Client: What surface does this minibinder cover on its target, the small ribosomal subunit protein uS8 of flowering plants (Mesangiospermae)?

The target sequence is: MVRISVLNDALKSMFNAEKRGKRQVMIRPSSKVIIKFLIVMQKHGYIGEFEYVDDHRSGKIVVELNGRLNKCGVISPRFDVGVKEIEGWTARLLPSRQFGYIVLTTSAGIMDHEEARRKNVGGKVLGFFY

The 70-residue starting binder is: PSEEFRQLVRGLRELFRQGKLTYKPFMLMVMRFMMENDPSEEEDEIFTAMYRALFRGDSADLEYLQRRYQ

Structure prediction before any mutation:
Amino acid sequence: MVRISVLNDALKSMFNAEKRGKRQVMIRPSSKVIIKFLIVMQKHGYIGEFEYVDDHRSGKIVVELNGRLNKCGVISPRFDVGVKEIEGWTARLLPSRQFGYIVLTTSAGIMDHEEARRKNVGGKVLGFFY
Amino acid sequence: PSEEFRQLVRGLRELFRQGKLTYKPFMLMVMRFMMENDPSEEEDEIFTAMYRALFRGDSADLEYLQRRYQ
């Protein structure tokens, strides 16, 4: 989907900016998917504050970086993951049980794998951060 | 393509040859590669074609992969 490539570009920009030691990054264009992904990252303290700027076009987002983001990205094939499989997958994919998150698209919205498990929903893999 | 990508493709082809390349091994191997590396646009396209060919039944993608990786 075209909107997923926009998310991919946004997450690459964030990763590259954090790797270079930047304190901020501007994401353009904005999208609802990008904002929802950023909310998940912010909840876990991997990024600081971010601000949506309505330019009456596609919008902009300015994100504060705090040095905690090691990597983030989109998973291109939208793999299906059932709720009973979440723990097994995260144990094999993430650096540790305490570090990093898989972000899913579920019927209940975009959320990390811990929230998906708590809500007892599965979904499609959207991306990751750690 | 990177050495890591070539190693992944060799592993996927071996599982396919053995009749063991099912959804879960494919997902794990591809996701691990994508999380640990920065795949190129070409590498992303190949993963998507593999997914469609193996698990969506798209014959055009299967022919693409066979020509490219024969």
């Amino acid at each position: 989907m075209v909107r997923i490539s926009v998310l991919n570009d946004a997450l690459k920009s964030m990763f590259n900016a954090e790797k270079r030691g930047k304190r901020q990054v501007m994401i353009r264009p904005s999208s609802k998917v990008i904002i929802k992904f950023l909310i998940v990252m912010q909840k876990h303290g991997y990024i600081g504050e971010f601000e949506y700027v309505d330019d009456h076009r596609s919008g902009k987002i300015v994100v504060e970086l705090n040095g905690r983001l090691n990597k983030c990205g989109v998973i291109s094939p939208r793999f299906d993951v059932g709720v009973k499989e979440i723990e097994g997958w995260t144990a094999r994919l993430l650096p540790s049980r305490q570090f990093g998150y898989i972000v899913l698209t579920t019927s209940a919205g975009i959320m990390d794998h811990e929230e998906a498990r708590r809500k007892n929903v599965g979904g499609k893999v959207l991306g990751f951060f750690y | 393509p990177s050495e890591e990508f070539r190693q992944l493709v060799r592993g996927l082809r071996e599982l396919f040859r053995q009749g063991k390349l099912t959804y879960k091994p494919f997902m794990l191997m591809v996701m691990r590669f994508m999380m640990e590396n920065d795949p190129s646009e070409e590498e992303d396209e190949i993963f998507t074609a593999m997914y469609r060919a193996l698990f969506r039944g798209d014959s055009a993608d299967l022919e693409y992969l066979q020509r490219r990786y024969q």

Consultant: It covers a largely hydrophobic surface: the target's loop from Ile75 to Val81, helical residues Trp89, Arg92 and Leu93, and strand residues including Ile102, Val125 and Phe128. The binder's second helix supplies most contacts. All structures and outcomes here come from computation, and none reflects a measured affinity. Each variant is compared with the reference, the best design so far.

Client: What happens with Met27 to Lys plus Arg32 to Asn? The binder's Met27 rests against target Phe79, Val81 and Trp89, and its Arg32 hydrogen-bonds to the backbone of target Arg92.

Consultant: The pair is predicted to impair binding and is dropped. No reliable bound arrangement emerges. A charge among hydrophobic residues is a plausible cause, though losing the arginine may also matter.

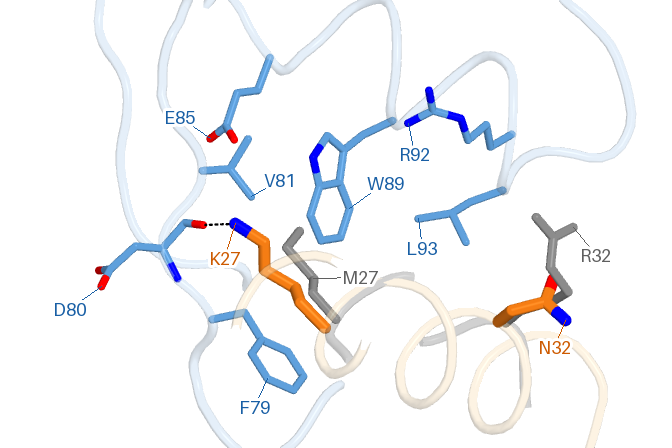
Met27 to Lys and Arg32 to Asn, with old side chains gray, new ones orange, and target residues including Phe79, Trp89 and Arg92 blue. Only one of the repeated predictions is pictured each time, with dashes for its possible hydrogen bonds; some don't hold up in repeat predictions, and the text doesn't count them.

Client: And Met31 to Gln? This methionine sits among target Ile75, Phe79, Leu93 and Val125.

Consultant: Predicted affinity is far lower, and the binder cannot be placed with confidence. Glutamine is similar in size, so the likely problem is burying a polar amide in nonpolar surroundings.

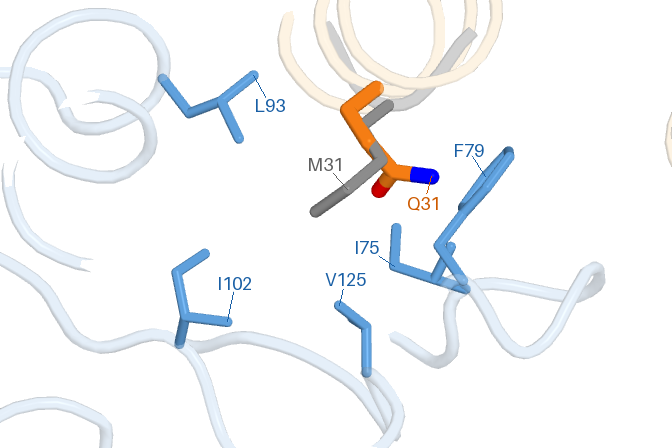
Met31 to Gln, laid onto the reference pose near target Ile75, Phe79, Leu93 and Val125.

Client: What about Met35 to Asp with Tyr51 to Trp? Met35 touches target Leu93, Ile102 and Phe128, and its backbone hydrogen-bonds to Tyr130. Tyr51, on the binder's third helix, covers target Pro77 and Phe79.

Consultant: This variant is strongly disfavored by the calculation, and its pose is uncertain. Burying aspartate is probably costly, but the bulkier tryptophan could contribute.

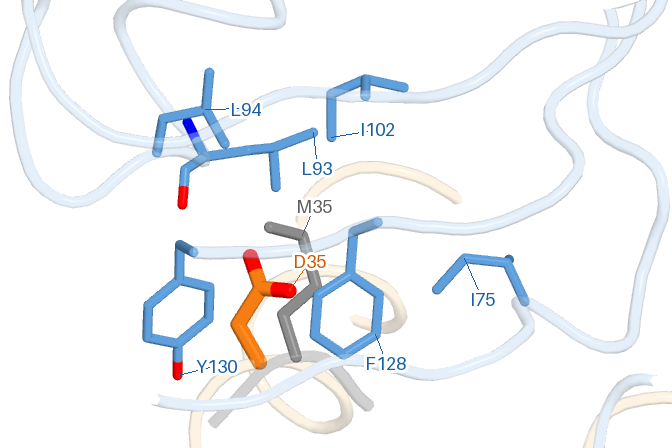
Met35 to Asp, laid onto the reference pose near target Leu93, Ile102, Phe128 and Tyr130.

Client: How does Leu28 to Met fare? The leucine lies against target Trp89, Arg92 and Leu93.

Consultant: Predicted binding is about the same, so the starting design remains the reference. Methionine keeps those partners, suggesting that either hydrophobic side chain fits.

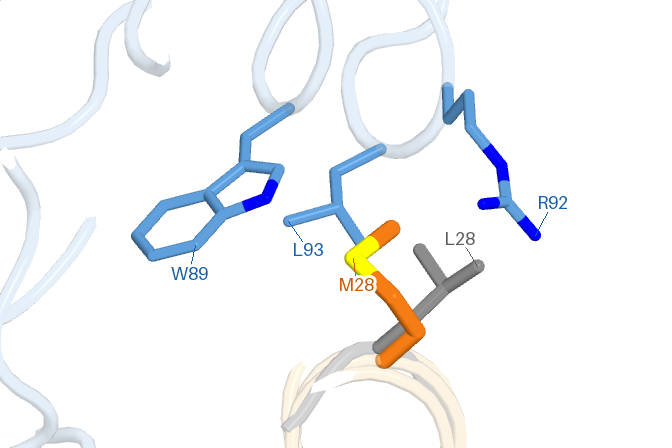
Leu28 to Met beside target Trp89, Arg92 and Leu93.

Client: And Tyr23 to Met? This second-helix tyrosine contacts target Phe79 and hydrogen-bonds to the Asp80 backbone.

Consultant: The calculation sees little difference, and tyrosine stays. Methionine loses the hydrogen bond but still meets target Phe79, so packing seems the more important role.

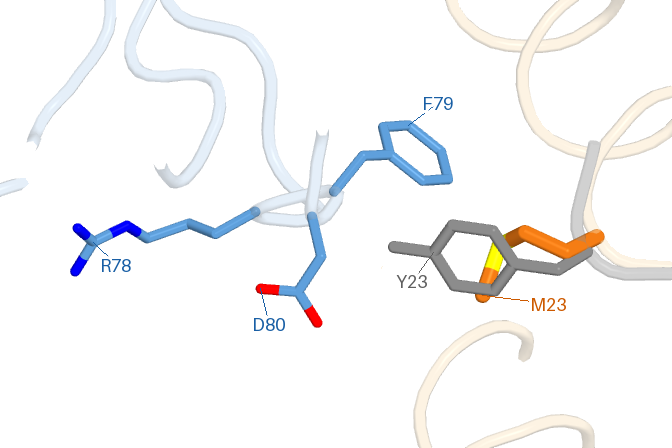
Tyr23 to Met beside target Arg78, Phe79 and Asp80.

Client: On the third helix, what of Phe47 to Leu with Thr48 to Glu? The old residues only graze target Pro77 and Ser76, respectively.

Consultant: Together they are expected to help, and this becomes the reference. Leu47 remains marginal, while Glu48 lies against target Ser76 and Pro77. The backbone of binder Pro39 gains a hydrogen bond to target Lys12, and binder Lys24 loses its salt bridge to target Glu85. Glutamate's longer reach may explain the gain, but neither replacement is tested alone.

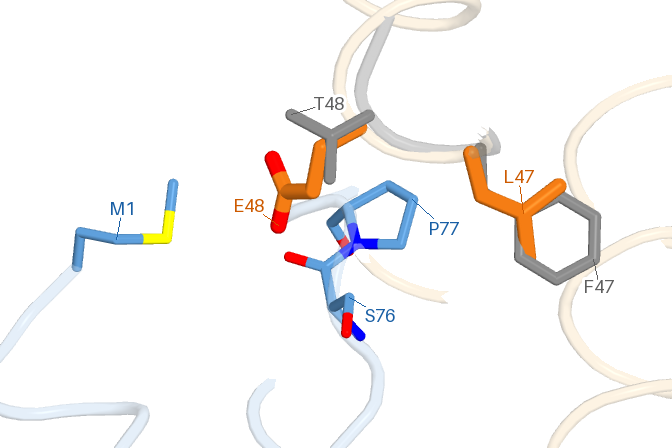
Phe47 to Leu and Thr48 to Glu near target Ser76 and Pro77.

Client: What about Arg32 to Trp with Pro39 to Lys? Arg32 bonds to the backbone of target Arg92, and Pro39, in a binder loop, has that bond to target Lys12.

Consultant: This is expected to be a weaker binder. Trp32 leans on target Leu93, and Lys39 only brushes target Asn8, Lys12 and Val74. Both hydrogen bonds disappear, and the new packing apparently fails to compensate.

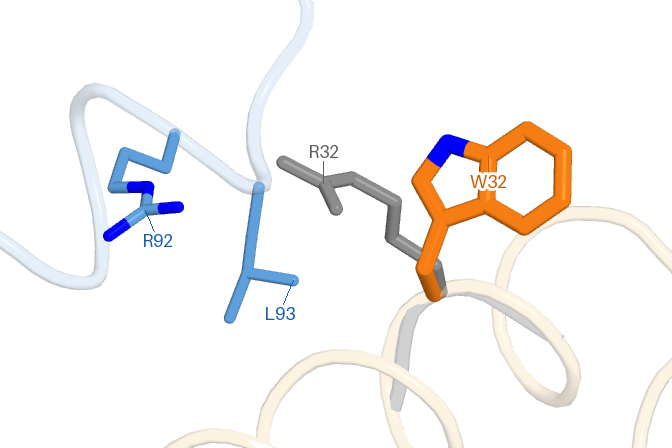
Arg32 to Trp beside target Arg92 and Leu93.

Client: And Tyr23 to Lys, where the tyrosine meets target Phe79 and the Asp80 backbone?

Consultant: That is expected to hurt. Lysine finds no lasting contact. Since methionine is tolerated here, losing the nonpolar contact with target Phe79 is a likelier cause than losing tyrosine's hydrogen bond.

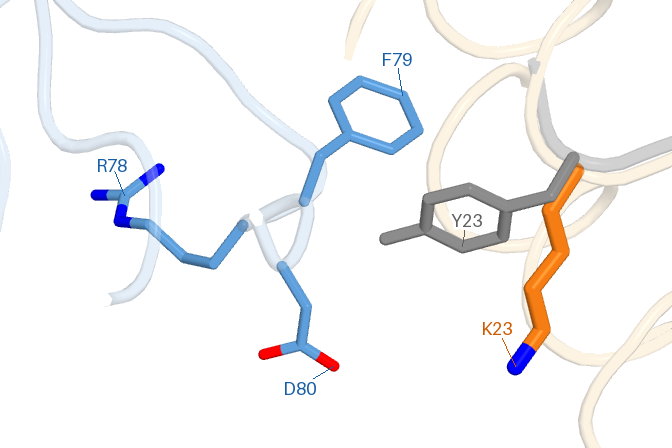
Tyr23 to Lys near target Arg78, Phe79 and Asp80.

Client: What does Asp44 to Val do? This third-helix aspartate scarcely reaches target Asn8.

Consultant: Predicted affinity is higher, and Val44 is carried forward. Valine merely skims target Ser76. Binder Met35 gains target Ile75, while binder Lys24, Met27 and Met34 lose target Trp89, Val81 and Ser76, respectively. These contacts do not explain the gain; removing a charge at the interface rim might.

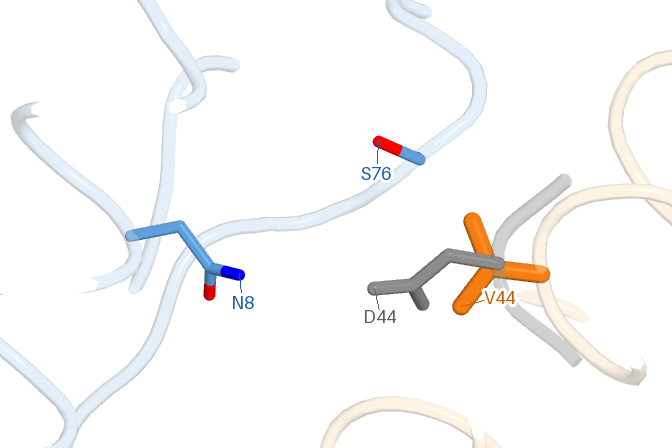
Asp44 to Val near target Asn8 and Ser76.

Client: And Leu47 to Lys? The leucine has only a glancing contact with target Pro77.

Consultant: It is predicted to impair binding severely, leaving no dependable pose. So slight a contact cannot account for that. Leucine may support the packing of the binder's own helices, where a charge would fit poorly.

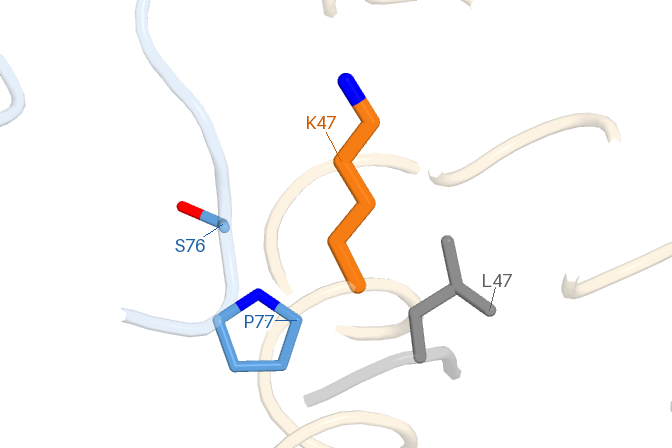
Leu47 to Lys, laid onto the reference pose near target Ser76 and Pro77.

Client: What about Glu36 to Leu? This second-helix glutamate is just within reach of target Lys71 and Tyr130.

Consultant: Predicted affinity hardly moves, so Glu36 stays. Leucine is equally peripheral, which suggests that this position contributes little.

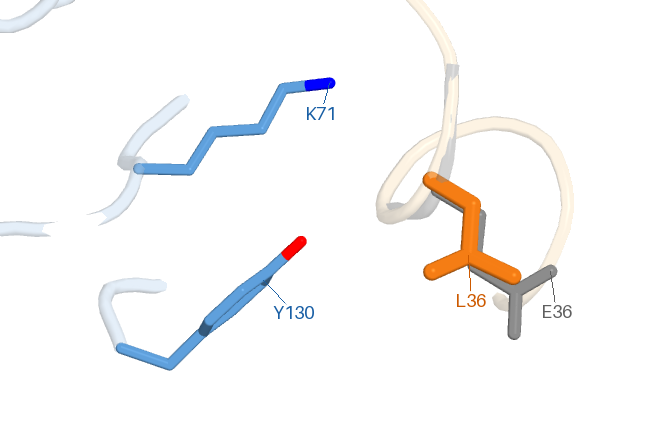
Glu36 to Leu near target Lys71 and Tyr130.

Client: And Tyr51 to Phe, where the ring covers target Pro77 and Phe79?

Consultant: The calculation rates it about level, and the reference stands. Phenylalanine keeps both contacts, so the hydroxyl appears dispensable.

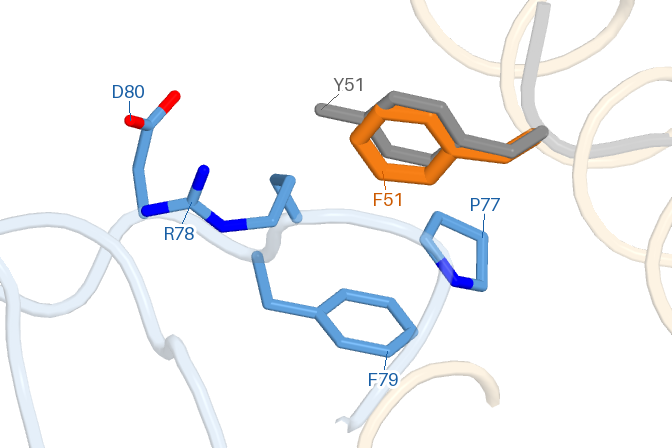
Tyr51 to Phe beside target Pro77 and Phe79.

Client: How about Lys24 to Leu, on the second helix? In the current reference, this lysine has no stable target partner.

Consultant: It is favored by the calculation and joins the reference. Leu24 lightly touches target Trp89 and Arg92, and binder Met27 regains target Val81. A neutral, helix-friendly residue may suit the vicinity of that arginine better than a positive charge.

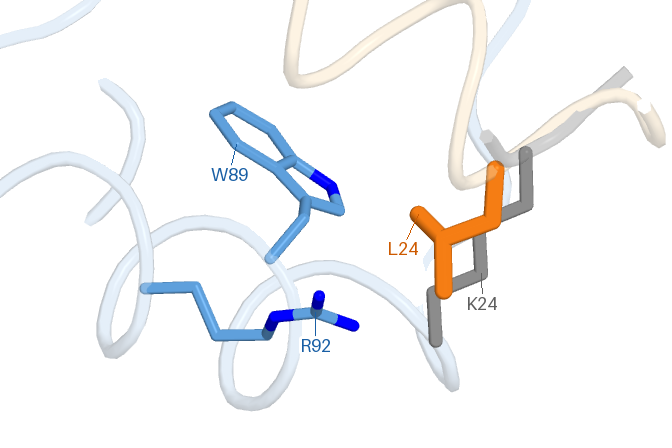
Lys24 to Leu near target Trp89 and Arg92.

Client: What happens with Tyr51 to Gln, again at the ring over target Pro77 and Phe79?

Consultant: Predicted affinity is lower. Glutamine keeps target Pro77 and hydrogen-bonds to the Arg78 backbone, but loses Phe79. Binder Glu48 also lets go of target Ser76. With phenylalanine tolerated, this suggests that the aromatic ring is worth more than a polar bond.

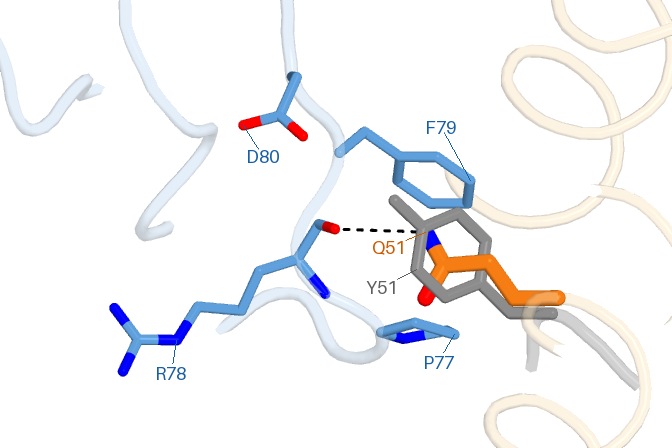
Tyr51 to Gln beside target Pro77, Arg78 and Phe79.

Client: And Met27 to Val with Val30 to Asp? Both old residues contact target Phe79, and the methionine also reaches Val81 and Trp89.

Consultant: This is expected to be a much weaker binder, with no trustworthy placement. Valine shortens the reach and aspartate brings charge toward an aromatic ring; either or both could be responsible.

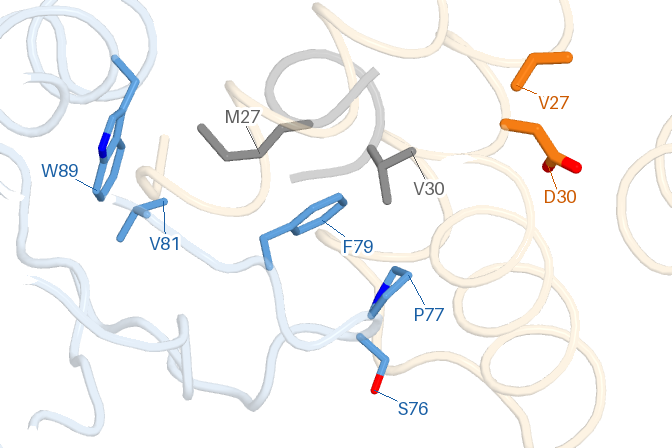
Met27 to Val and Val30 to Asp, laid onto the reference pose near target Phe79, Val81 and Trp89.

Client: What of Leu28 to Lys with Leu47 to Ala? Leu28 rests on target Trp89, Arg92 and Leu93, while binder Leu47 grazes target Pro77.

Consultant: The calculation disfavors the pair. Lys28 retains packing only with target Trp89 and puts its charge near Arg92, while binder Ala47 stays marginal. Repulsion and lost packing are plausible causes, though alanine's share is unknown.

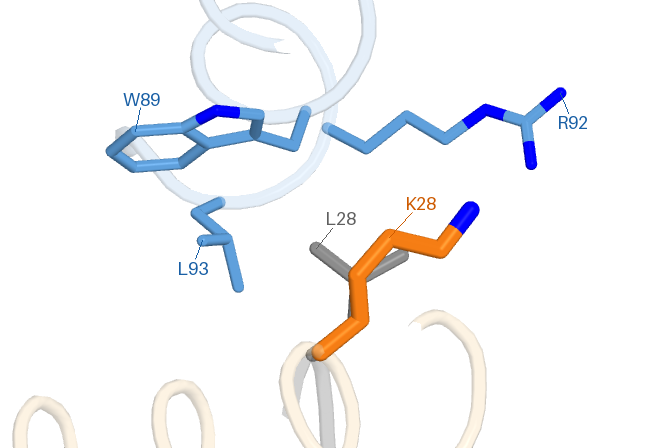
Leu28 to Lys beside target Trp89, Arg92 and Leu93.

Client: And Phe26 to Val with Met34 to Val? On the second helix, Phe26 meets target Phe79, and Met34 meets target Ile75 and Ser76.

Consultant: They are expected to hurt. Val26 hardly reaches target Phe79, and Val34 keeps only target Ile75. Valine is probably too short at one or both sites, and its branching suits helices less well.

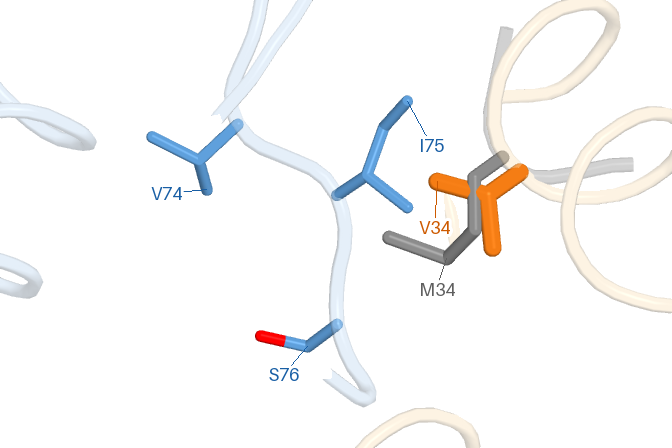
Met34 to Val beside target Val74, Ile75 and Ser76.

Client: What about Phe55 to Gln with Asp61 to Arg? They sit on the third and fourth helices, neither in regular contact with the target.

Consultant: The pair is predicted to improve binding and enters the reference. Neither new residue engages the target. Binder Tyr51 gains a hydrogen bond to the backbone of target Arg78, while binder Glu48 loses target Ser76. The contacts give no clear explanation, so the effect may be indirect.

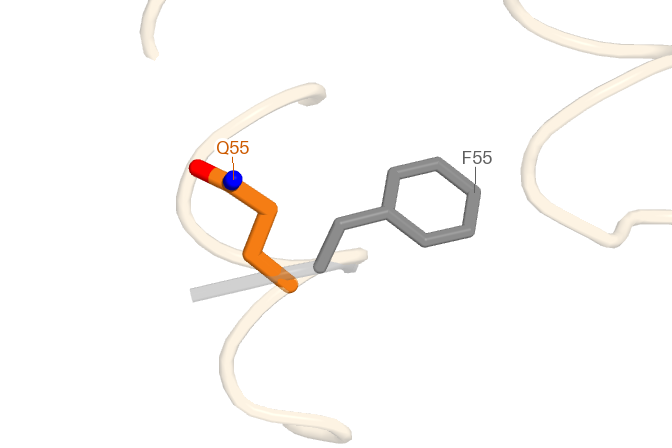
Phe55 to Gln, with no target residue close enough to be drawn.

Client: And Met35 to Tyr with Tyr51 to Ile? Met35 now touches target Ile75, Ile102, Phe128 and Tyr130, with backbone hydrogen bonds to Lys71 and Tyr130. Binder Tyr51 engages target Pro77, Arg78 and Phe79.

Consultant: Predicted affinity is far lower. Tyr35 contacts target Leu94, Phe128 and Tyr130 but loses Ile75, Ile102 and the Lys71 bond. Ile51 keeps only target Pro77. Shape seems to matter as well as hydrophobicity, though the two effects cannot be separated.

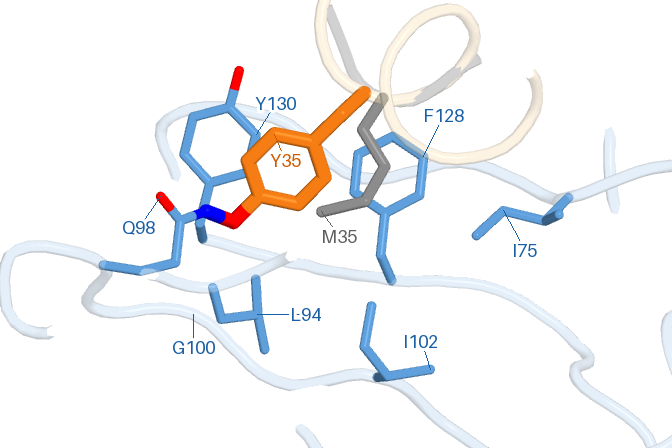
Met35 to Tyr among target Ile75, Leu94, Ile102, Phe128 and Tyr130.

Client: Which design ranks highest overall?

Consultant: The one carrying Lys24 to Leu, Asp44 to Val, Phe47 to Leu, Thr48 to Glu, Phe55 to Gln and Asp61 to Arg. It is expected to be a much stronger binder than the start, and its interface is modelled with confidence.

Its sequence is: PSEEFRQLVRGLRELFRQGKLTYLPFMLMVMRFMMENDPSEEEVEILEAMYRALQRGDSARLEYLQRRYQ

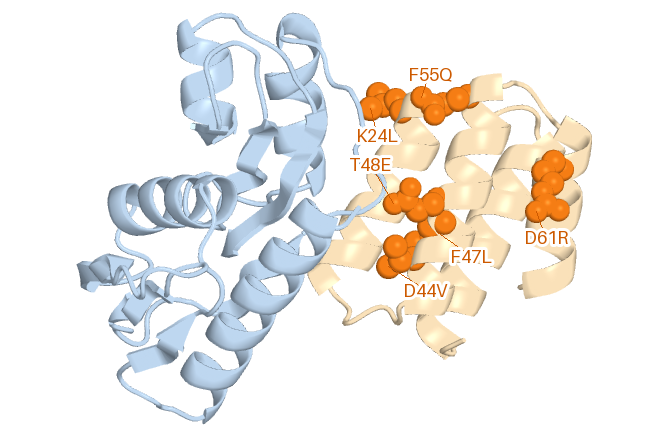
The whole final complex, with the target pale blue, the binder pale orange and side chains that differ from the start as orange spheres.

Client: So what does this target want from a binder?

Consultant: The predictions favor a hydrophobic face on the second helix. Binder Tyr23, Phe26, Met27, Val30 and Met31 gather around target Phe79, and binder Leu28 covers target Trp89 and Leu93. Long, flexible methionines at binder positions 31, 34 and 35 fit around target Ile75 and its neighbors. Methionine also serves at 23 or 28, while position 51 does best with tyrosine or phenylalanine.

Polar contacts complete the modelled interface: binder Arg32 bonds to the backbone of target Arg92, and binder Asn37 and Asp38 meet target Lys71 through a backbone hydrogen bond and a salt bridge. Outside the core, the calculation favors Leu24, Val44, Leu47 with Glu48, and Gln55 with Arg61 in the binder.

The predictions argue against glutamine at 31 or 51 and lysine at 23 or 47. Less directly, the paired replacements warn against putting charges into the hydrophobic face or shortening its side chains.